Minibinder variants against a DUF1499 domain-containing protein

The target was a DUF1499 domain-containing protein from an unclassified Acidocella.

Target sequence: MTVLAWIMSMIFPLCGTLGANGITPPGLVDFTHLPMQGHSEYLAAPAGFTPTPGIASPIYHLPPAALFATLQAIAPTLPHTFVLDTVPQSLQAAYVIRSPQANFPDILELEVVAEPNNQSSVIIYSHSIYGESDYGKNHEHITIFLNALNAKVAP

Starting binder sequence: PDDPALLSKMDPLMIEFMELLGKAREGKASEEELIRIVELAIIMQPMMDKLYQQYLEYYAPARKGR

Computed backbone of the complex, before any changes:
């Protein structure tokens, strides 16, 4: 471990851990009670969702369980993305996304929801553990997830 | 979390720290600058611990199953 890595671990203890290590899994998440007060966070959700999303998630032409399985297969292929928690009974999952240079952890949480006619959509919430401003990183995290999903399942 | 007094105290230290850390990563920091990085880390460490605990409290309402 380099001297710089030791210094970073003093200030940002979770930057000194790898993958999901040291990060408390969120468990069951209630996305209707997200704080959304403008701190380093971003939300995608179906149109009409509260809190109001920055991105309207598409409706996908497959059942909720199939969309959830597709997302679980995609997430580990994404850069610096590690599984933090899975709650399959609620179709929820959480991931940590690490910055490439300093290993800063951002948390991305999702829930697949049912739509009429055996369709589905997704709520995706991304937020930063360290930092008051994320410089658009959490919006970017969600965009990467949605782009990868849309490449596998055309909405 | 809303702790403007703590952020106000920490922000200038963090700005200096990140500037010096950038120089160190490029191999351009003097011995005095490397010592200053360590001094800033020691000063900021308890502040960052408090901010992390505030982060956990900020998201607690959404995590009722924990």
């Amino acid at each position: 471990m380099t001297v710089l890595a030791w210094i970073m671990s003093m200030i940002f203890p979770l930057c000194g851990t790898l993958g999901a290590n040291g990060i408390t899994p969120p468990g069951l998440v209630d996305f209707t009670h997200l704080p959304m007060q403008g701190h380093s966070e971003y939300l995608a959700a179906p149109a009409g969702f509260t809190p109001t999303p920055g991105i309207a998630s598409p409706i996908y032409h497959l059942p909720p369980a199939a969309l959830f399985a597709t997302l679980q297969a995609i997430a580990p292929t994404l850069p610096h993305t590690f599984v933090l928690d899975t709650v399959p009974q609620s179709l929820q999952a959480a991931y940590v996304i690490r910055s490439p240079q300093a290993n800063f952890p951002d948390i991305l949480e999702l829930e697949v929801v049912a739509e009429p006619n055996n369709q589905s959509s997704v709520i995706i919430y991304s937020h930063s553990i360290y930092g008051e401003s994320d410089y658009g990183k959490n919006h970017e995290h969600i965009t990467i997830f949605l782009n990868a999903l849309n490449a596998k399942v055309a909405p | 979390p809303d702790d403007p007094a703590l952020l106000s105290k920490m922000d200038p230290l963090m700005i200096e720290f990140m500037e010096l850390l950038g120089k160190a990563r490029e191999g351009k920091a003097s011995e005095e600058e490397l010592i200053r990085i360590v001094e800033l880390a020691i000063i900021m460490q308890p502040m960052m611990d408090k901010l992390y605990q505030q982060y956990l409290e900020y998201y607690a309402p959404a995590r009722k199953g924990r």

All structures and effects on binding described here were computed rather than measured.

Round 1 paired Y52->W with Y59->Q in the binder's second helix and gave a poorer predicted binder. Y52 had rested against target L14 and I129, and Y59 against target P35, Y125 and H127. The variant could not be placed reliably, so the effects of enlarging one ring and removing the other remained unclear. The starting design stayed the incumbent.

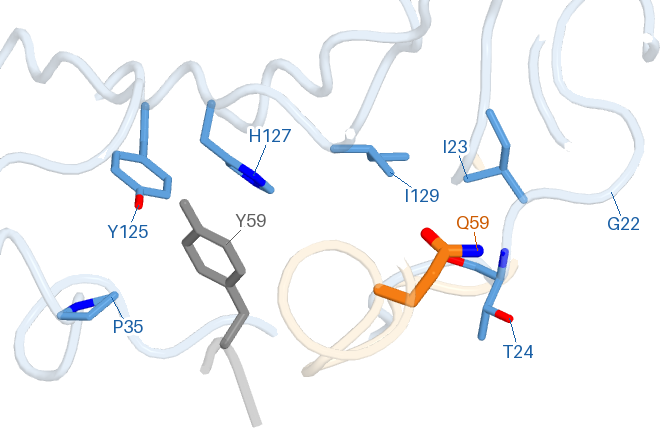
Y59->Q overlaid on the earlier pose, with the old side chain gray, the new one orange and target residues, including P35, Y125 and H127, blue. Dashes in these pictures mark polar contacts in a single prediction; a bond that most other predictions lack is treated as absent in the text.

In round 2, M14->W in the first helix and R63->F in the C-terminal loop sent computed binding down. M14 had touched target F12, while R63 had met target P26, formed a salt bridge with E109 and hydrogen-bonded to H127. Phenylalanine can make neither polar interaction, but the variant's pose was uncertain and neither mutation could be singled out. Both were dropped.

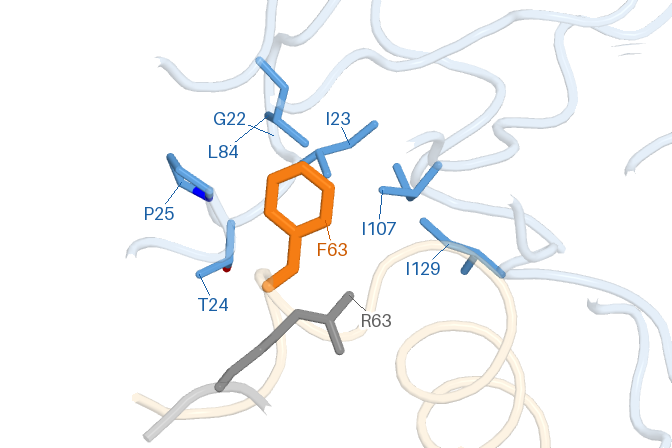
R63->F overlaid on the earlier pose, with target T24, P25, I107 and I129.

Round 3 introduced D2->R in the N-terminal loop, and computed binding went up sharply. The aspartate had no steady partner, whereas the arginine hydrogen-bonded to target Q37 and the backbone of I129, probably helped by its reach and donor groups. The binder shifted, bringing its L7 and D11 against target G131 and its S8 to target E132, while its first helix gave up contacts with target I7, M8 and F12. This variant became the incumbent.

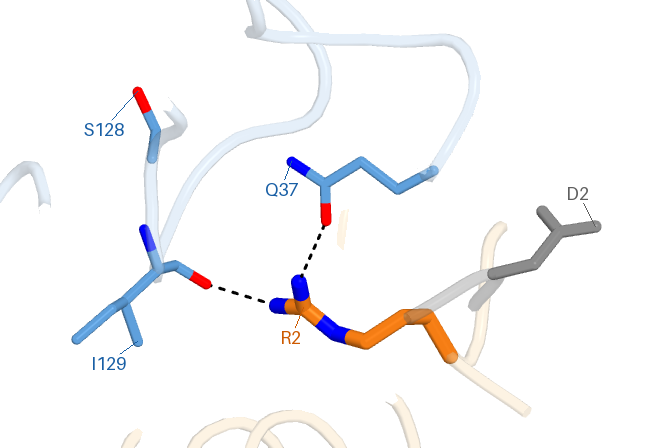
D2->R with target Q37, S128 and I129, the old binder overlaid on the new pose.

M14->W, tested alone in round 4, made a far poorer predicted binder and was discarded. The methionine had lain against target F104, Y130 and G131. Tryptophan kept F104 but exchanged the other two for F12 and A102, and binder F17 lost its contacts with target A102 and F104. The rigid indole may have crowded a site that suited a flexible chain.

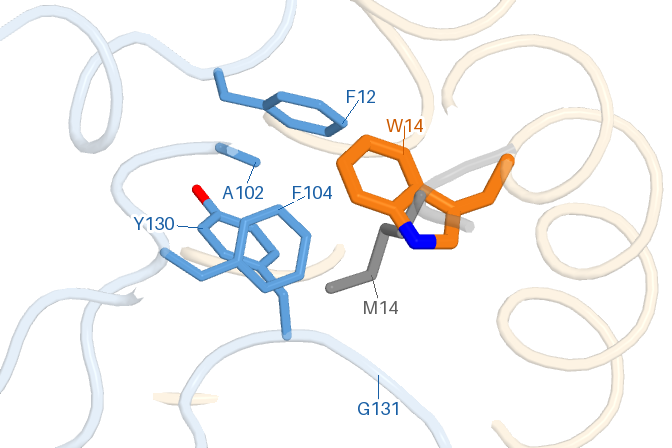
M14->W with target F12, A102, F104, Y130 and G131.

With L7->F in round 5, computed binding went down steeply. In the first helix, leucine had touched target G131 and E132, but phenylalanine reached only E132. The pose moved, and binder S8 and D11 lost their hydrogen bonds to that residue, suggesting that the ring was too bulky for a close approach to this target loop. Leucine was retained.

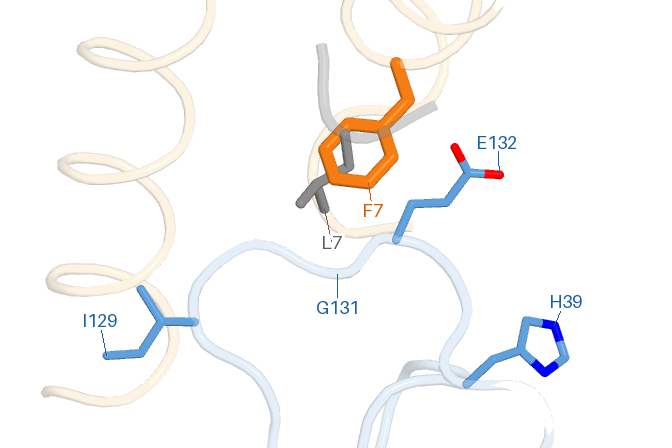
L7->F with target H39, I129, G131 and E132.

Round 6 tested A62->L at the end of the second helix, a mutation expected to hurt greatly. Both residues made a backbone hydrogen bond with target D30 and touched P35, so the local contacts did not explain the result. The binder as a whole shifted, however, and its S8 and D11 lost interactions with target G131 and E132. The incumbent stood.

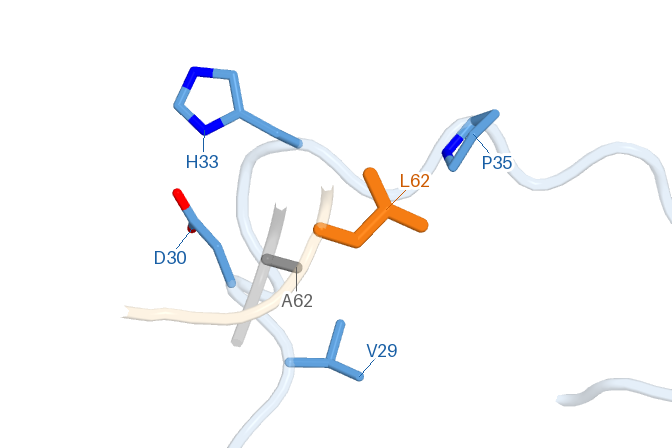
A62->L with target V29, D30, H33 and P35.

In round 7, M18->E in the first helix produced a better predicted binder. Methionine had leaned on target F104, whereas glutamate hydrogen-bonded to target S99 and the backbone of Q101 and A102. Binder L21 also gained contact with target Q101. A carboxylate can accept bonds from a hydroxyl and backbone amides together, which plausibly outweighed the lost hydrophobic contact. E18 was carried forward.

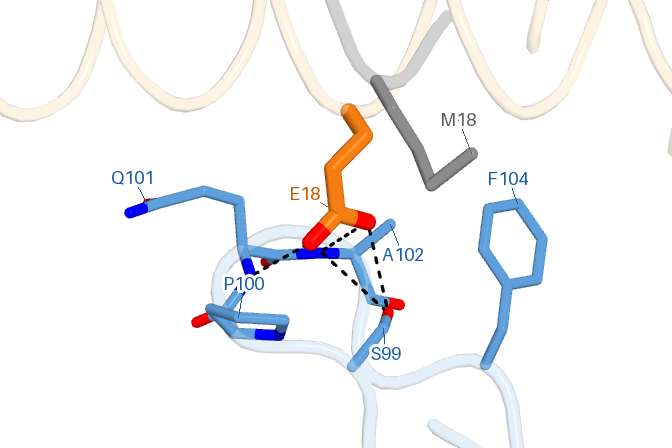
M18->E with target S99, Q101, A102 and F104.

The neighboring mutation F17->M left computed binding about level in round 8. Phenylalanine had touched target I11, A102 and F104, of which methionine kept only F104. New contacts from binder R25 to target Q101 and from binder M48 to target C15 may have made up the difference. The incumbent kept F17.

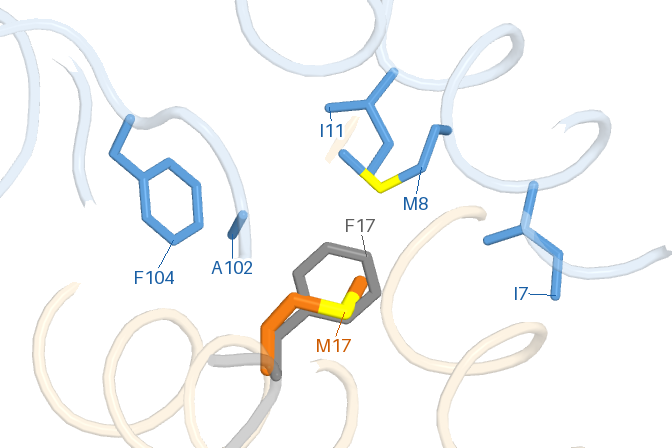
F17->M with target I11, A102 and F104.

Round 9 combined S8->R in the first helix with Y58->Q in the second, and computed binding went up. Arginine replaced the serine's hydrogen bond to target E132 with a salt bridge and close packing. Glutamine stayed against target P35 and hydrogen-bonded to its backbone and to Q37, whereas tyrosine had bonded to the backbone of target M36. Either the charge pairing or the rearranged hydrogen bonds could have produced the gain, and both mutations entered the incumbent.

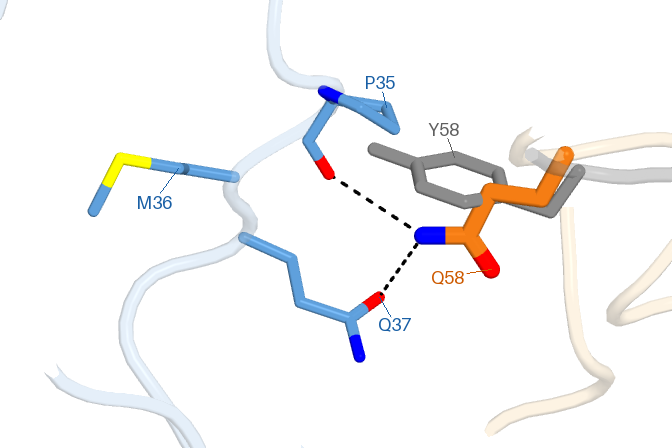
Y58->Q with target P35, M36 and Q37.

L7->N and G22->E, made together in the first helix in round 10, were expected neither to help nor to hurt. Asparagine lost the leucine's contact with target Y130 but stayed against G131 and E132, hydrogen-bonding to both. Glutamate settled against target Q101, which glycine had only grazed. Binder R8 meanwhile lost its salt bridge, so gains and losses may have cancelled. Neither mutation was kept.

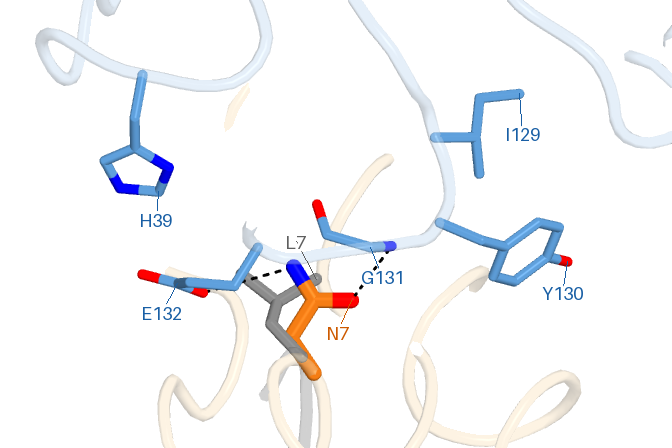
L7->N with target Y130, G131 and E132.

In round 11, A62->I gave a predicted binder comparable to the incumbent and was not adopted. Isoleucine preserved the backbone bond to target D30 and added contacts with H33 and P35, while binder Q58 lost its bond to the target P35 backbone. Size alone was therefore unlikely to explain the earlier leucine result; side-chain shape or the intervening mutations may have mattered.

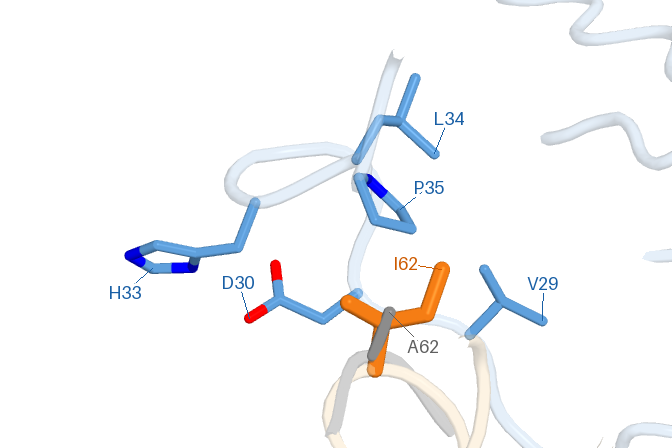
A62->I with target D30, H33 and P35.

Computed binding was essentially unchanged by Q45->F in round 12. Glutamine, midway along the second helix, had scarcely reached target I11, and phenylalanine lay against both I11 and L14. The added hydrophobic contact brought no evident benefit, suggesting that this patch contributed little in the current pose. Q45 remained.

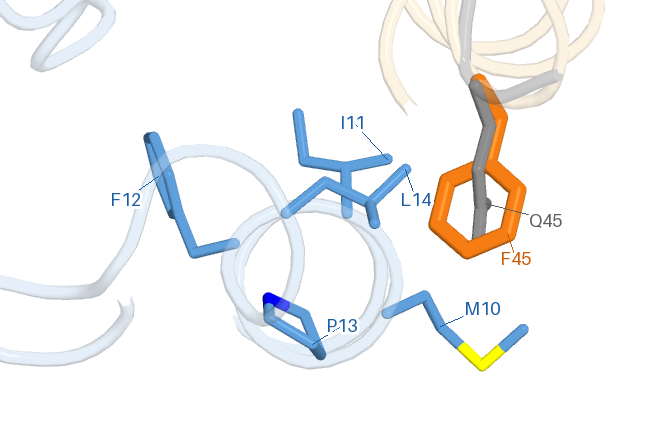
Q45->F with target I11 and L14.

Round 13 joined M48->S to R63->F, a pair expected to hurt. In the second helix, serine kept the methionine's contact and backbone hydrogen bond with target Y130 but no longer reached F104. Phenylalanine lay against target P26, V29 and E109 without the arginine's salt bridge to E109. Lost hydrophobic cover, lost charge pairing or both could have been responsible, and the incumbent was unchanged.

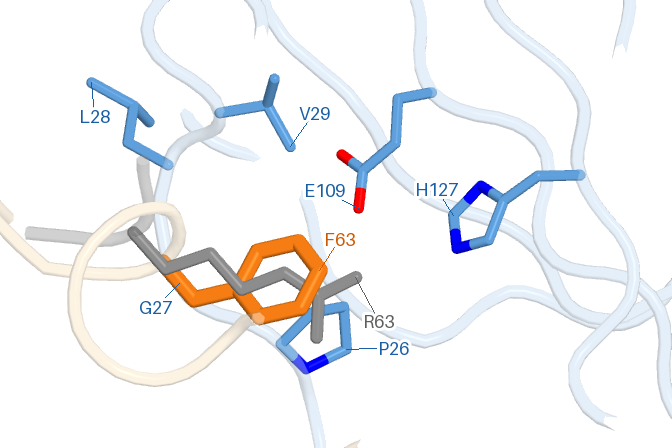
R63->F with target P26, V29 and E109.

In round 14, R2->Y and K64->V, one in each terminal loop, yielded a much poorer predicted binder. Tyrosine touched target Q37, H127 and I129 and bonded to H127, but lacked the arginine's bonds to the backbone of S128 and I129. Valine lost the lysine's packing and backbone bond with target L28. Binder Y55 also parted from target H127. Both ends of the binder seemed to have been disturbed, although their shares could not be separated, and the pair was rejected.

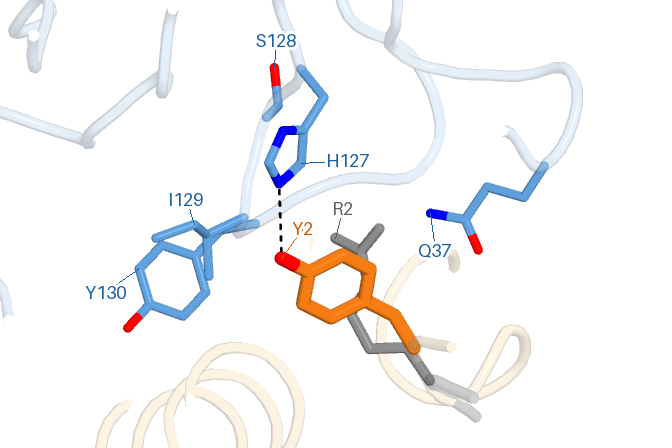
R2->Y with target Q37, H127, S128 and I129.

Round 15 placed E18->L and L21->V in the first helix, and computed binding went down. Leucine at position 18 touched target F104, as methionine once had, and could not reproduce the glutamate's hydrogen bonds. The shorter valine kept target Q101 but lost M8 and A102. The result agreed with a preference for a hydrogen-bond acceptor at position 18, though valine may have contributed. Neither was retained.

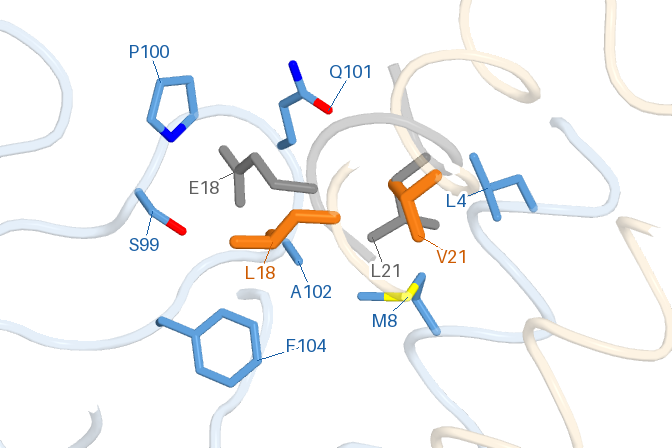
E18->L and L21->V with target M8, S99, Q101, A102 and F104.

M10->T, also in the first helix, gave a poorer predicted binder in round 16. Methionine had rested on target Y130, whereas threonine only brushed G131. Binder L7 also lost its contact with target Y130 and its backbone bond to E132. The short, polar side chain probably could not cover the tyrosine ring, and M10 stayed.

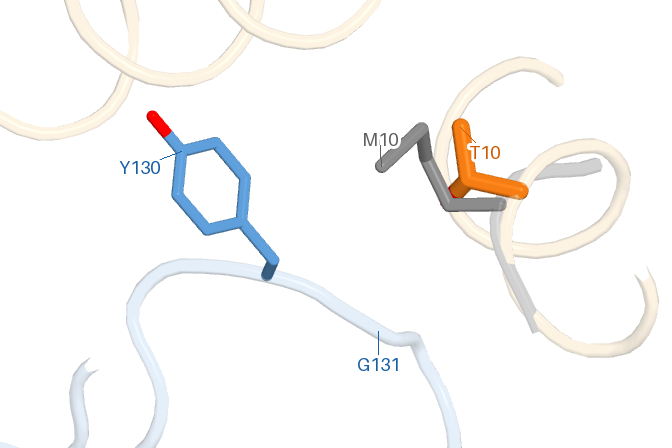
M10->T with target Y130 and G131.

Round 17 coupled F17->M with M44->R in the second helix, and computed binding held roughly steady. Position 17 again kept target F104 and lost A102, and binder R25 lost a bond to the target Q101 backbone. Arginine touched target F104 as M44 had, perhaps through its aliphatic stem. The incumbent was not replaced.

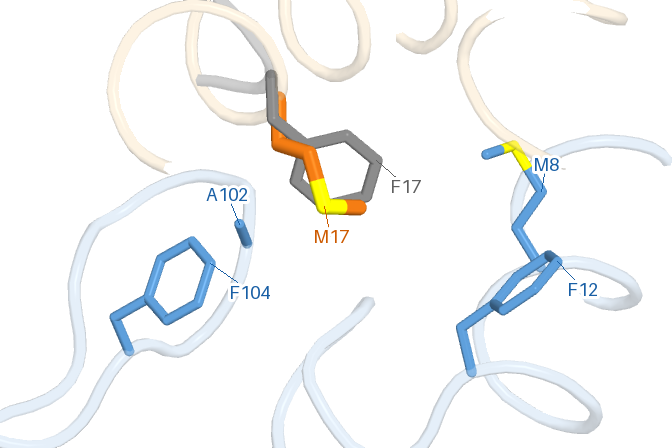
F17->M with target M8, F12, A102 and F104.

The best design overall was the incumbent from round 9, carrying D2->R, S8->R, M18->E and Y58->Q. It was a far better predicted binder than the start, with a confidently modelled interface.

Final binder sequence: PRDPALLRKMDPLMIEFEELLGKAREGKASEEELIRIVELAIIMQPMMDKLYQQYLEQYAPARKGR

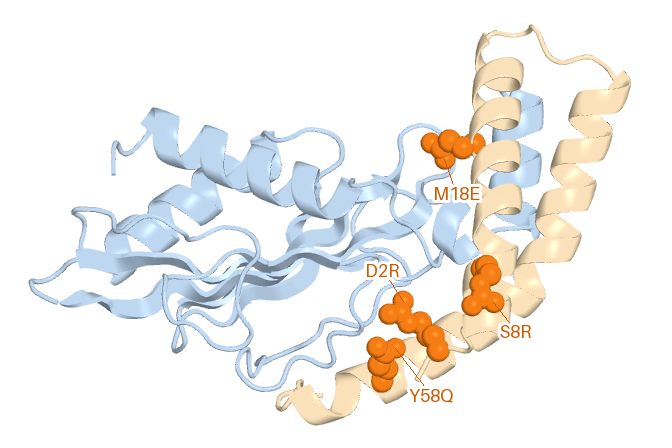
The final complex, with the target pale blue, the binder pale orange and side chains that differ from the start as orange spheres.

Taken together, the predictions favored a binder that hydrogen-bonded to the target's backbone and covered its F104 and Y130. The clearest support was for arginine at binder position 2, reaching target S128 and I129, and glutamate at 18, engaging target S99, Q101 and A102. Methionines at 10 and 14 suited the aromatic patch, and position 7 accepted leucine or, in a paired change, asparagine. Binder R8 and R63, opposite target E132 and E109, were supported only by paired mutations, as were hydrophobic L21 and M48, aromatic Y52 and Y59, and polar Q58 and K64.

The predictions disfavored bulky aromatics at binder positions 7 and 14, threonine at 10 and leucine at 62, each of which cost contacts with the target loop from Y130 to S133. Extra hydrophobic contact from F45 or I62 brought no advantage, so preserving the fit against that loop appeared to matter more than adding bulk elsewhere.